# Mutating a nanobody against an Acetobacter nitrogen starvation response protein

The target was the MSMEG_0570 family nitrogen starvation response protein from Acetobacter.

Target sequence: MPEMIFRVRWPDGRETDCYSPSLVIRDYFTPGQDYSVREFLAKADTALTEASERVRARYGFPCSRALGQRDAIQQASAAFLNQSGAQVRILSFSP

Starting nanobody, numbered sequentially along the chain: EVQLVESGGGVVQPGRSLRLSCAASGFTISSYDMSWVRQAPGKGLEWIGDILNNGKLYYNPSLKSLVTISRDDSTNTLYLQMNSLRAEDTAIYYCAKQFSEDGKYHVLWGKGTLVTVSS

Predicted structure:
Amino acid sequence: MPEMIFRVRWPDGRETDCYSPSLVIRDYFTPGQDYSVREFLAKADTALTEASERVRARYGFPCSRALGQRDAIQQASAAFLNQSGAQVRILSFSP
Amino acid sequence: EVQLVESGGGVVQPGRSLRLSCAASGFTISSYDMSWVRQAPGKGLEWIGDILNNGKLYYNPSLKSLVTISRDDSTNTLYLQMNSLRAEDTAIYYCAKQFSEDGKYHVLWGKGTLVTVSS
């Protein structure tokens, strides 16, 4: 299955590479666009769950790496949910 | 050569416990997400659980109370502990390696080990 990375910038300026085993992320985000932390978390959770289910459809079990990435995004987002105006920027997709 | 070889299967009585091993060669298991999966006779694949490279565990909710996955990095071996075995736990048990290659998600399957739960 084609896989991808989406690189993001967090409200504190830190940049991270986020993994998906599916290109479905492209349906949820636009490179260069800012999202509130709450909106980013909601979209990322949905997209990575869908990506994991695409793996399950092919191999019979969910993608642990997609679930781990979803959990990591949930953890990272928590630090910013109470910050007014905090946003996450989608920097790029790879590929 | 990259290989996964499961062992520890056999005939076991209901109510007993069993530990399966998955010996990995040609790669370091702590660098990858590893899975246990089983297939009962005449049925599809059933996911048991995963251990991620960082040690985080995910289990099939229907099996969570009956199984424990662990990893010994010094022996490059993945384990599945199964407790309170029942006839419906009769299956071929596989370990699997999840990995990326050439921009694609892949799974490498082990050879499988048969567990038969019978009186």

Every structure and binding outcome here was computed by a model, not measured.

## 1. Y58G, Q98R and Y105D

The Y58G, Q98R and Y105D variant was assessed against the starting baseline, and the predicted verdict was detrimental. The binder's Tyr58 had hydrogen-bonded to target Asp71, Gln98 had rested on target Phe61, and Tyr105 had nestled among target Pro21, Val55, Tyr59 and Cys63. The variant could not be placed reliably, but putting two charges against largely nonpolar surface may have been costly. The baseline stayed.

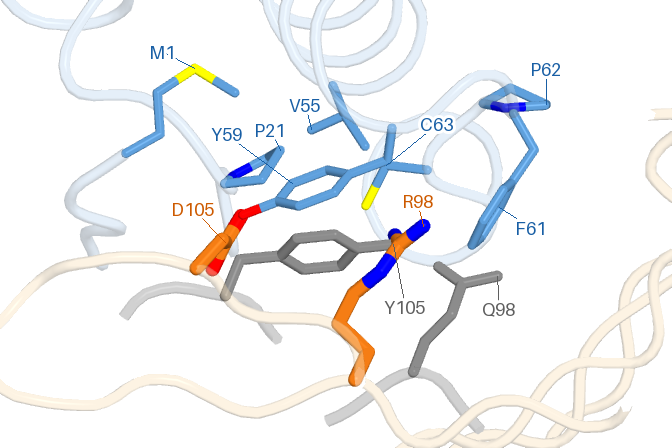
Y105D and Q98R, with old side chains in gray, new ones in orange, and target residues including Val55, Tyr59 and Phe61 in blue. In every panel, a dashed line is a polar contact in that particular model; the text goes by what most predictions agree on, which may be fewer bonds.

## 2. K104E and Y105L

The sequence containing K104E and Y105L was predicted to bind more tightly. Binder position 104 moved from target Met1 to Ser22. Leu105 kept the tyrosine's contacts with target Pro21 and Val55 and its backbone hydrogen bond to Tyr59, while its other backbone bond switched from target Met1 to Pro21.

Elsewhere, binder Lys56 lost its salt bridge to target Asp71. A compact hydrophobic residue may have suited position 105, though neither mutation was tested alone. Both entered the baseline.

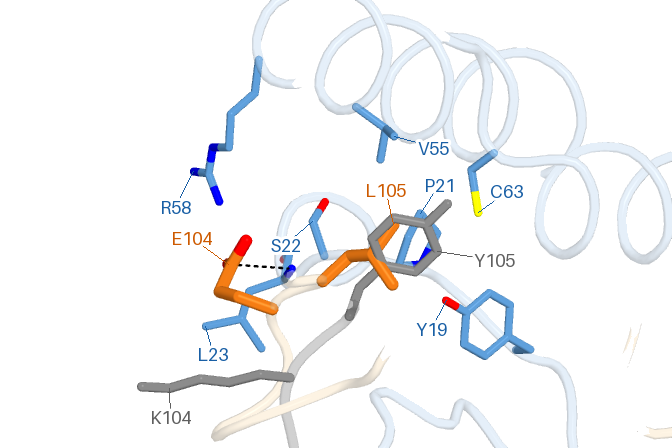
Y105L and K104E beside target Pro21, Ser22 and Val55.

## 3. S35L and Y58Q

When the binder took on S35L and Y58Q, its predicted engagement with the target was impaired. Leu35 pressed against target Phe61, which serine had only grazed, but Gln58 retained only target Ser64, where tyrosine had also reached Gly68. Binder Asp33 came close to the similarly charged target Glu3, and binder Trp47 left target Pro62. These shifts may have outweighed the added packing, and the baseline was kept.

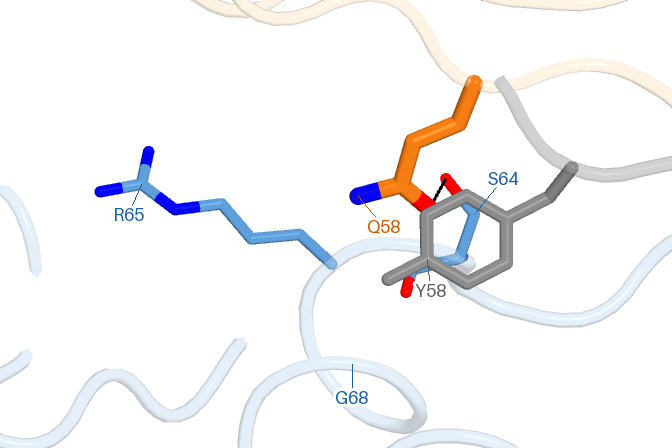
Y58Q with target Ser64, Arg65 and Gly68.

## 4. Y58V and S100L

Y58V and S100L rendered the binder far less potent in predicted binding. Tyr58 had lain against target Ser64 and Gly68, while Ser100 had skimmed the target's N-terminus. No dependable complex emerged, so lost reach at 58 and crowding at 100 remained only possible explanations. Neither mutation was retained.

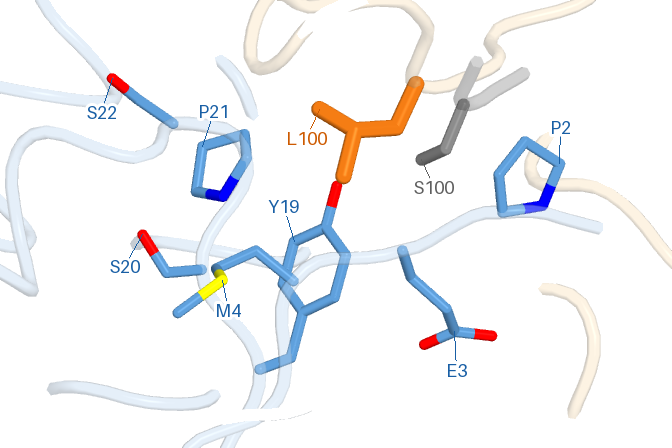
S100L near target Pro2, Glu3 and Tyr19.

## 5. H106Y and V107W

Next came H106Y and V107W, which hurt predicted binding. Trp107 kept valine's contacts with target Tyr59 and Phe61 and added Val55, whereas Tyr106 lost histidine's faint touch on target Tyr59. Binder Lys56 also regained its salt bridge to target Asp71. The contacts did not explain the decline, which showed that a fuller-looking interface need not fare better. The baseline stood.

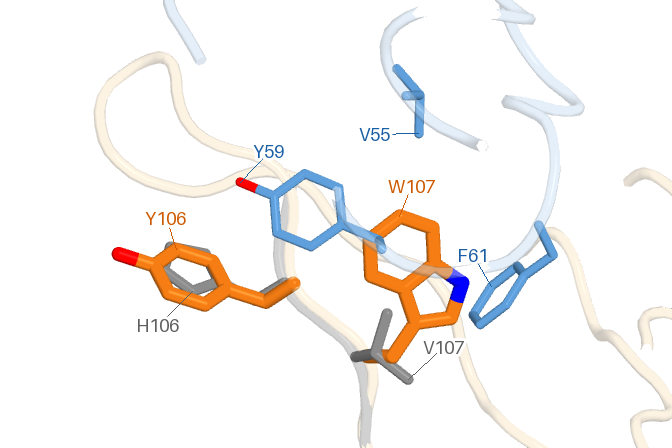
V107W and H106Y with target Val55, Tyr59 and Phe61, the old binder superimposed on the new pose.

## 6. D50I, L52H and H106V

With D50I, L52H and H106V, the binder's modelled grip loosened. Ile50 touched target Phe61, Pro62 and Ser64 but gave up aspartate's hydrogen bond to Ser64. Binder position 52 shifted from target Arg65 to Ser64, and position 106 stayed peripheral. A small polar neighbor may have suited the serine's hydroxyl better than a branched hydrocarbon did. All three mutations were dropped.

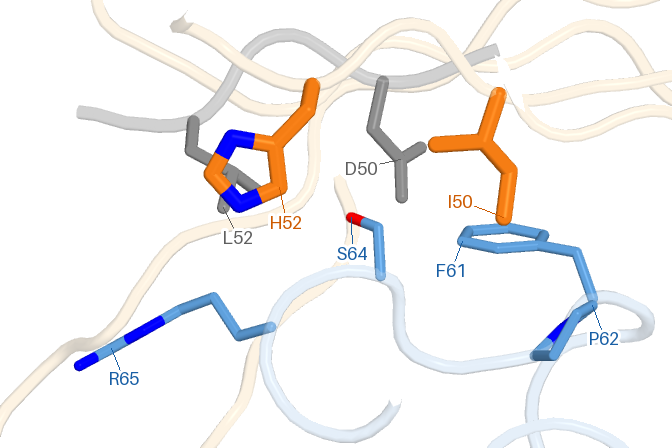
D50I and L52H beside target Phe61, Pro62, Ser64 and Arg65.

## 7. D50K, L52Q and Y58D

For the D50K, L52Q and Y58D variant, the computed verdict was strongly detrimental. The replaced residues had met Ser64, Arg65 and Gly68 on a target helix. Reversing one charge and exchanging two packing side chains for polar ones plausibly spoiled that fit, although the predicted arrangement was too uncertain to show how. The baseline was unchanged.

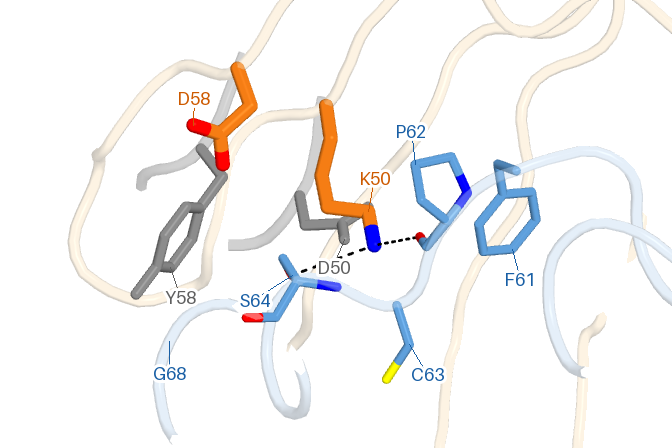
D50K and Y58D with target Pro62, Ser64 and Gly68.

## 8. D33E, D50E and Y58V

The sequence carrying D33E, D50E and Y58V was predicted to bind more loosely. Binder Asp33 had formed a salt bridge with target Arg65, and Asp50 a hydrogen bond with target Ser64. Glutamate preserved each charge but lengthened the side chain, while valine removed the ring at 58. Without a trustworthy structure, poor spacing could not be distinguished from lost packing. The variant was set aside.

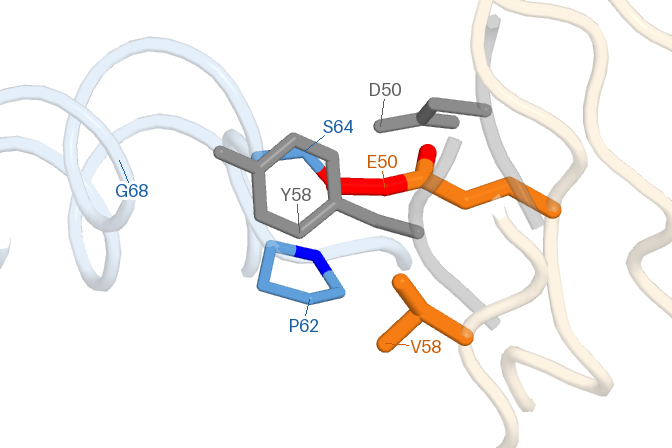
D50E and Y58V near target Pro62, Ser64 and Gly68.

## 9. Y58L and V107W

Once the binder took on Y58L and V107W, its expected engagement was severely impaired. Tyr58 had contacted target Ser64 and Gly68, and Val107 target Tyr59 and Phe61; the new contacts could not be established. Tryptophan at 107 had now appeared in two losing variants, hinting that extra bulk was unhelpful there, though both carried another mutation. The baseline held.

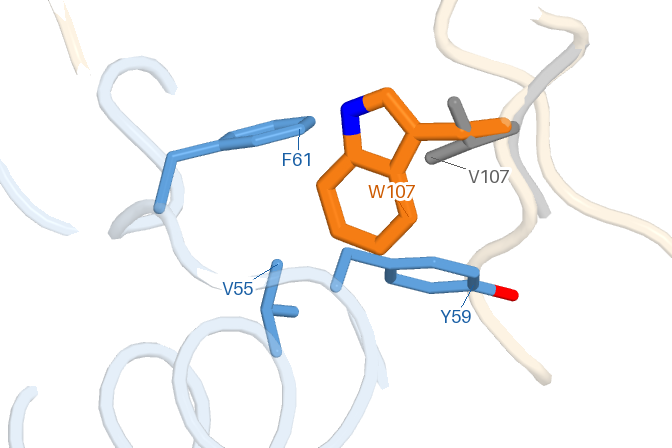
V107W with target Val55, Tyr59 and Phe61, the variant superimposed on the earlier design's pose.

## 10. D33N and Q98F

D33N and Q98F made the binder more potent in predicted binding. Gln98 had leaned only on target Phe61, whereas Phe98 spread across target Val55, Tyr59, Phe61, Pro62 and Cys63. A nonpolar ring probably complemented this hydrophobic patch, where a helix gave way to a loop.

Asn33 traded the salt bridge with target Arg65 for a hydrogen bond and packing with Ser64, and binder Lys56 paired with target Asp71 again. The credit could not be divided, and both mutations joined the baseline.

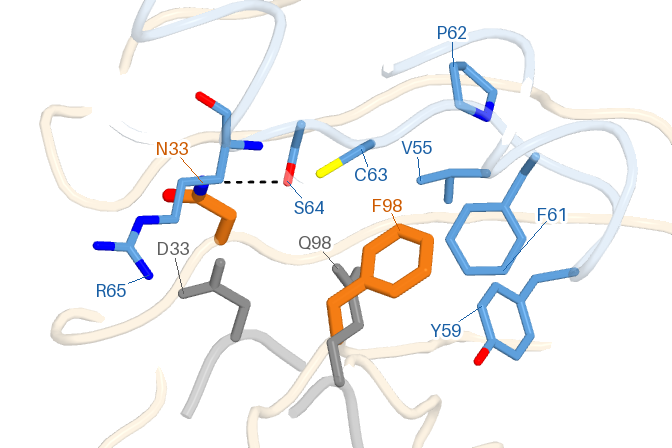
Q98F and D33N among target Val55, Tyr59, Phe61, Ser64 and Arg65.

## 11. L105Y and H106F

The next pair, L105Y and H106F, badly hurt predicted binding. Leu105 had sat against target Glu3 and Val55, with backbone hydrogen bonds to target Met1 and Tyr59, while His106 had hardly reached the target. The model found no convincing placement. Two large rings may have disturbed the binder's CDR3 loop, even though tyrosine had fitted at 105 in the starting design. Neither was kept.

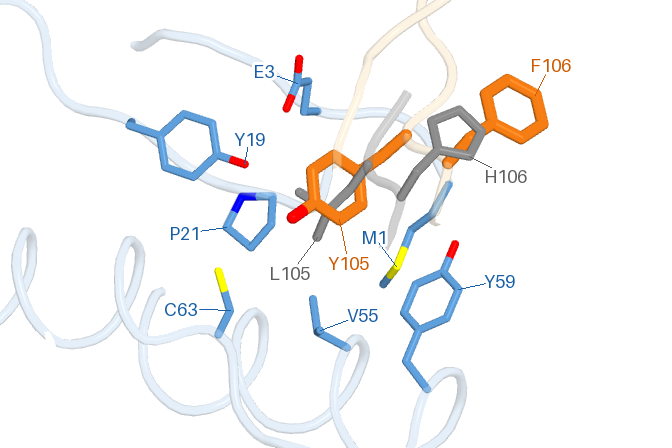
L105Y and H106F with target Met1, Glu3, Val55 and Tyr59.

## 12. N33V and F98Y

The predicted grip of the N33V and F98Y variant loosened sharply. Val33 could not make asparagine's hydrogen bond to target Ser64. Tyr98 bonded to the backbone of target Pro62, but its packing shrank to Phe61 alone, and binder Ser35 and Ala96 lost contact with that ring. Accommodating the added hydroxyl may have pulled the side chain off the hydrophobic patch. The baseline remained.

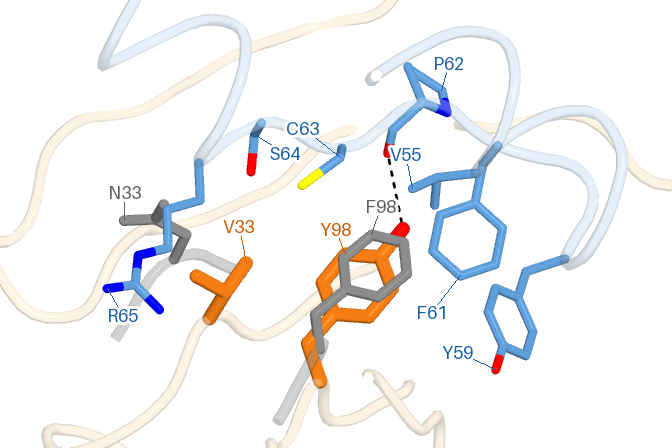
F98Y and N33V beside target Phe61, Pro62 and Ser64.

## 13. I29L, N53S and F99Y

The I29L, N53S and F99Y variant was assessed, and the predicted verdict was beneficial. Binder positions 29 and 53 had no consistent target contact before or after, and Tyr99 merely brushed target Arg65, so direct contacts did not explain the gain.

Elsewhere, binder Leu52 settled on target Gly68, Lys56 packed against target Asp71, and Asn33 redirected its hydrogen bond to the backbone of target Ser64, while a few other contacts disappeared. The mutations may have subtly reshaped the binding loops. All three were carried forward.

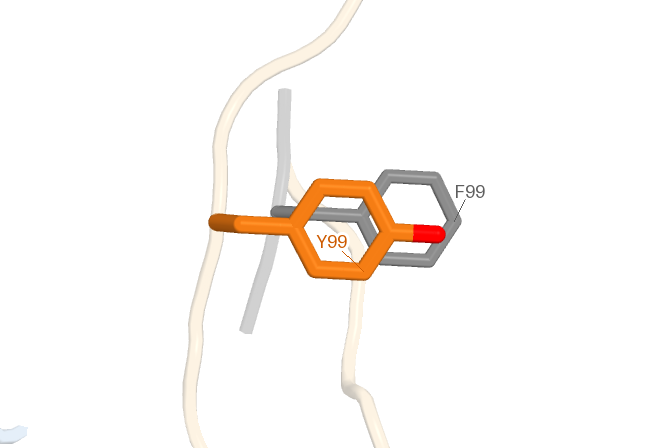
F99Y, with no target residue near enough to be drawn.

## 14. N33S and F98E

The sequence with N33S and F98E was predicted to bind far more loosely. Glu98 made only glancing contacts where phenylalanine had packed broadly, consistent with the cost of burying a carboxylate against nonpolar surface. Ser33 touched target Arg65 instead of bonding to Ser64, and binder Lys56 lost hold of target Asp71. The baseline was retained.

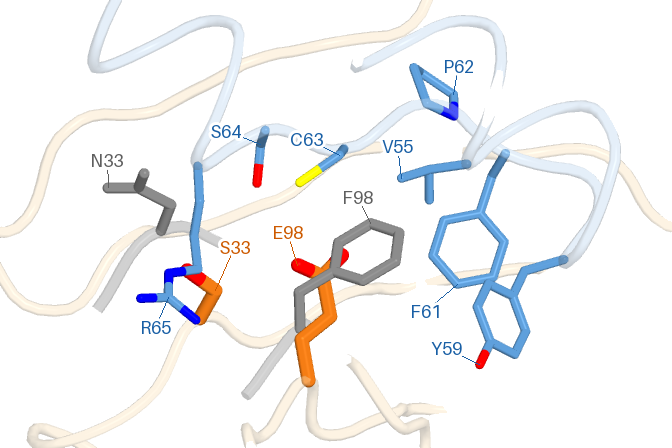
F98E and N33S with target Phe61, Cys63, Ser64 and Arg65.

## 15. D50G and Y58R

With D50G and Y58R in place, predicted engagement was greatly impaired. Gly50 had no side chain to rest on target Ser64, and binder Asn33 lost that residue too. Arg58 replaced a hydrogen bond to target Asp71 with a salt bridge and touched target Leu67, but also approached the positively charged target Arg70. Repulsion and the losses around Ser64 may have outweighed the new ion pair. Both mutations were discarded.

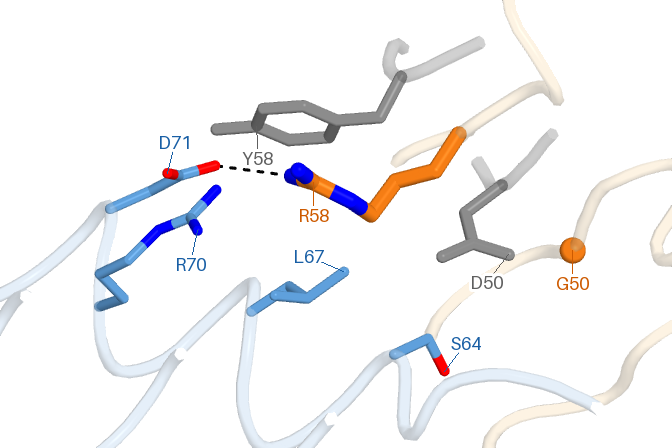
Y58R and D50G near target Ser64, Leu67, Arg70 and Asp71.

## 16. L52R and E104M

L52R and E104M left the binder much less potent in computed binding. Leu52 had lain on target Gly68, while Glu104 had hydrogen-bonded to the backbone of target Met1. Arginine may have fitted poorly against the helix, and methionine lacked the carboxylate, but no reliable structure supported either explanation. The baseline stayed.

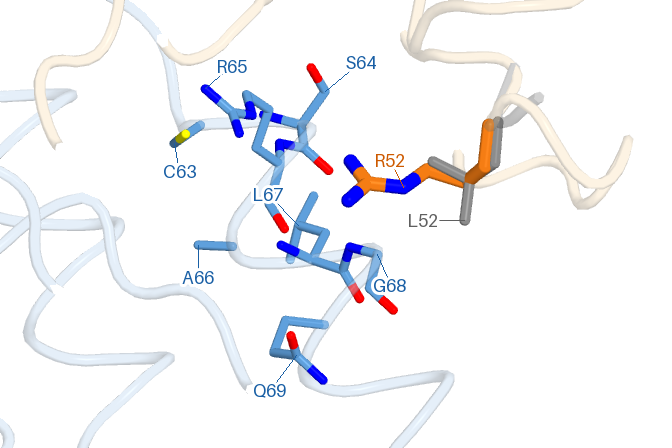
L52R with target Ser64, Arg65 and Gly68, the variant superimposed on the earlier design's pose.

## 17. F98L and H106I

Then came F98L and H106I, which hurt predicted binding severely. Phe98 had covered the target's hydrophobic patch and reached its Arg65, whereas His106 had only grazed target Tyr59. The variant's placement was uncertain. Leucine, although nonpolar, may have lacked the broad flat face needed at 98, or isoleucine may have altered the loop. Neither was adopted.

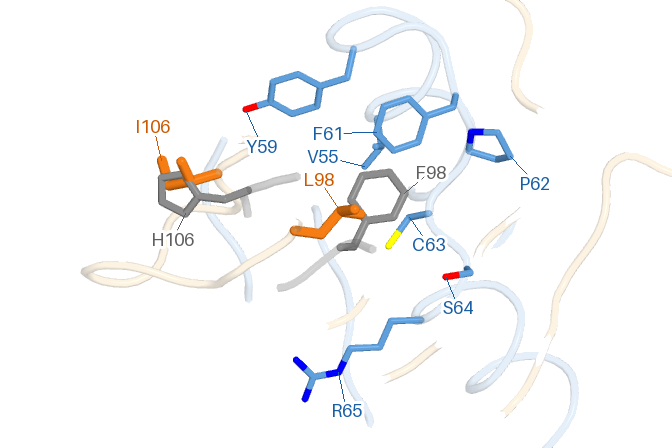
F98L and H106I beside target Val55, Tyr59, Phe61 and Arg65.

## 18. F98Y and E104Y

The modelled grip of the F98Y and E104Y variant slackened greatly. The mutations altered both the ring lying against target Phe61 and the residue bonded to target Met1, and no credible complex resulted. This second decline with tyrosine at 98 again suggested an unwelcome hydroxyl, though losing Glu104 may also have mattered. The baseline held.

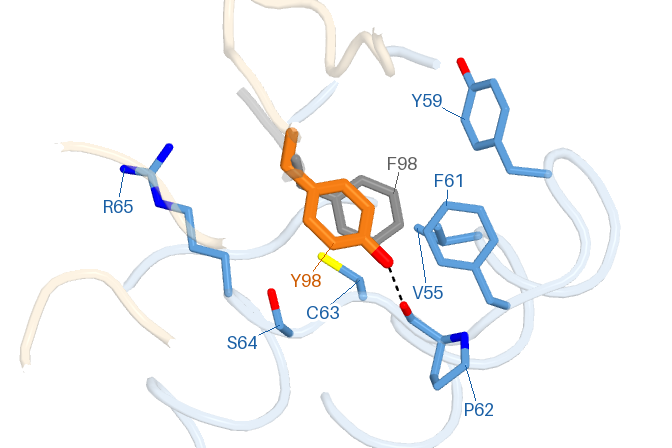
F98Y with target Val55, Tyr59, Phe61 and Pro62.

## 19. F98Q, L105Y and H106S

For F98Q, L105Y and H106S, the predicted verdict was strongly detrimental. Gln98 and Tyr105 restored the starting residues and most of their contacts: glutamine touched target Phe61 and bonded to Ser64, while tyrosine lay among target Pro21, Val55, Tyr59 and Cys63. Ser106 remained peripheral. The wider packing at 105 apparently could not make up for the loss of Phe98, and the variant was dropped.

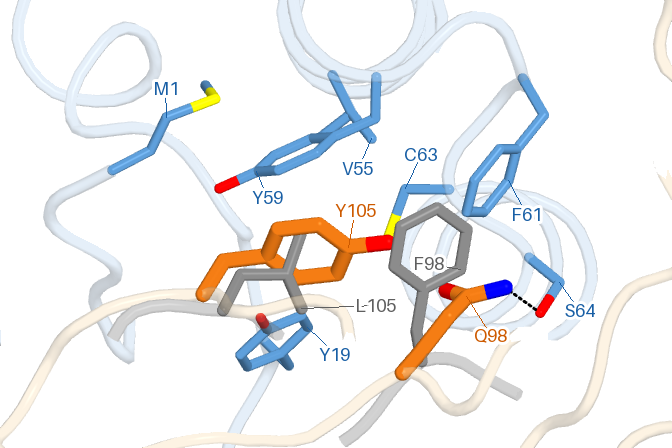
L105Y and F98Q with target Met1, Val55, Tyr59, Phe61 and Ser64.

## The resulting design

Variant 13 was the best overall, with far better predicted binding than the start and a moderately confident interface. It carried I29L, D33N, N53S, Q98F, F99Y, K104E and Y105L.

Final sequence: EVQLVESGGGVVQPGRSLRLSCAASGFTLSSYNMSWVRQAPGKGLEWIGDILSNGKLYYNPSLKSLVTISRDDSTNTLYLQMNSLRAEDTAIYYCAKFYSEDGELHVLWGKGTLVTVSS

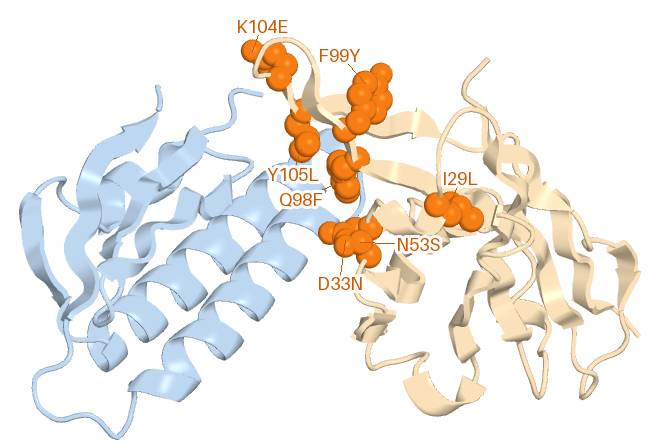
The whole final complex, with the target in pale blue, the binder in pale orange, and side chains that differ from the start as orange spheres.

## What the predictions favored

The predictions favored nonpolar cover for the target patch formed by Val55, Tyr59, Phe61, Pro62 and Cys63. Binder Phe98 spanned it, while Ser35, Val37, Trp47, Ala96, Val107 and Trp109 surrounded target Phe61. At the target's N-terminus, they favored binder Glu104 and a compact Leu105, which made hydrogen bonds there alongside Ser100 and Gly103.

Along the target helix, the preferred binder had short polar Asn33 and Asp50 beside target Ser64, Leu52 against target Gly68, and Lys56 and Tyr58 paired with target Asp71.

Because mutations always came in groups, each positional preference remained an inference. The predictions argued against a charged, polar or smaller residue in place of Phe98, against tryptophan at 107, and against replacing Asp50, Leu52 or Tyr58. Every variant that changed binder His106 also fared worse, so even that lightly engaged position could not be assumed free to vary.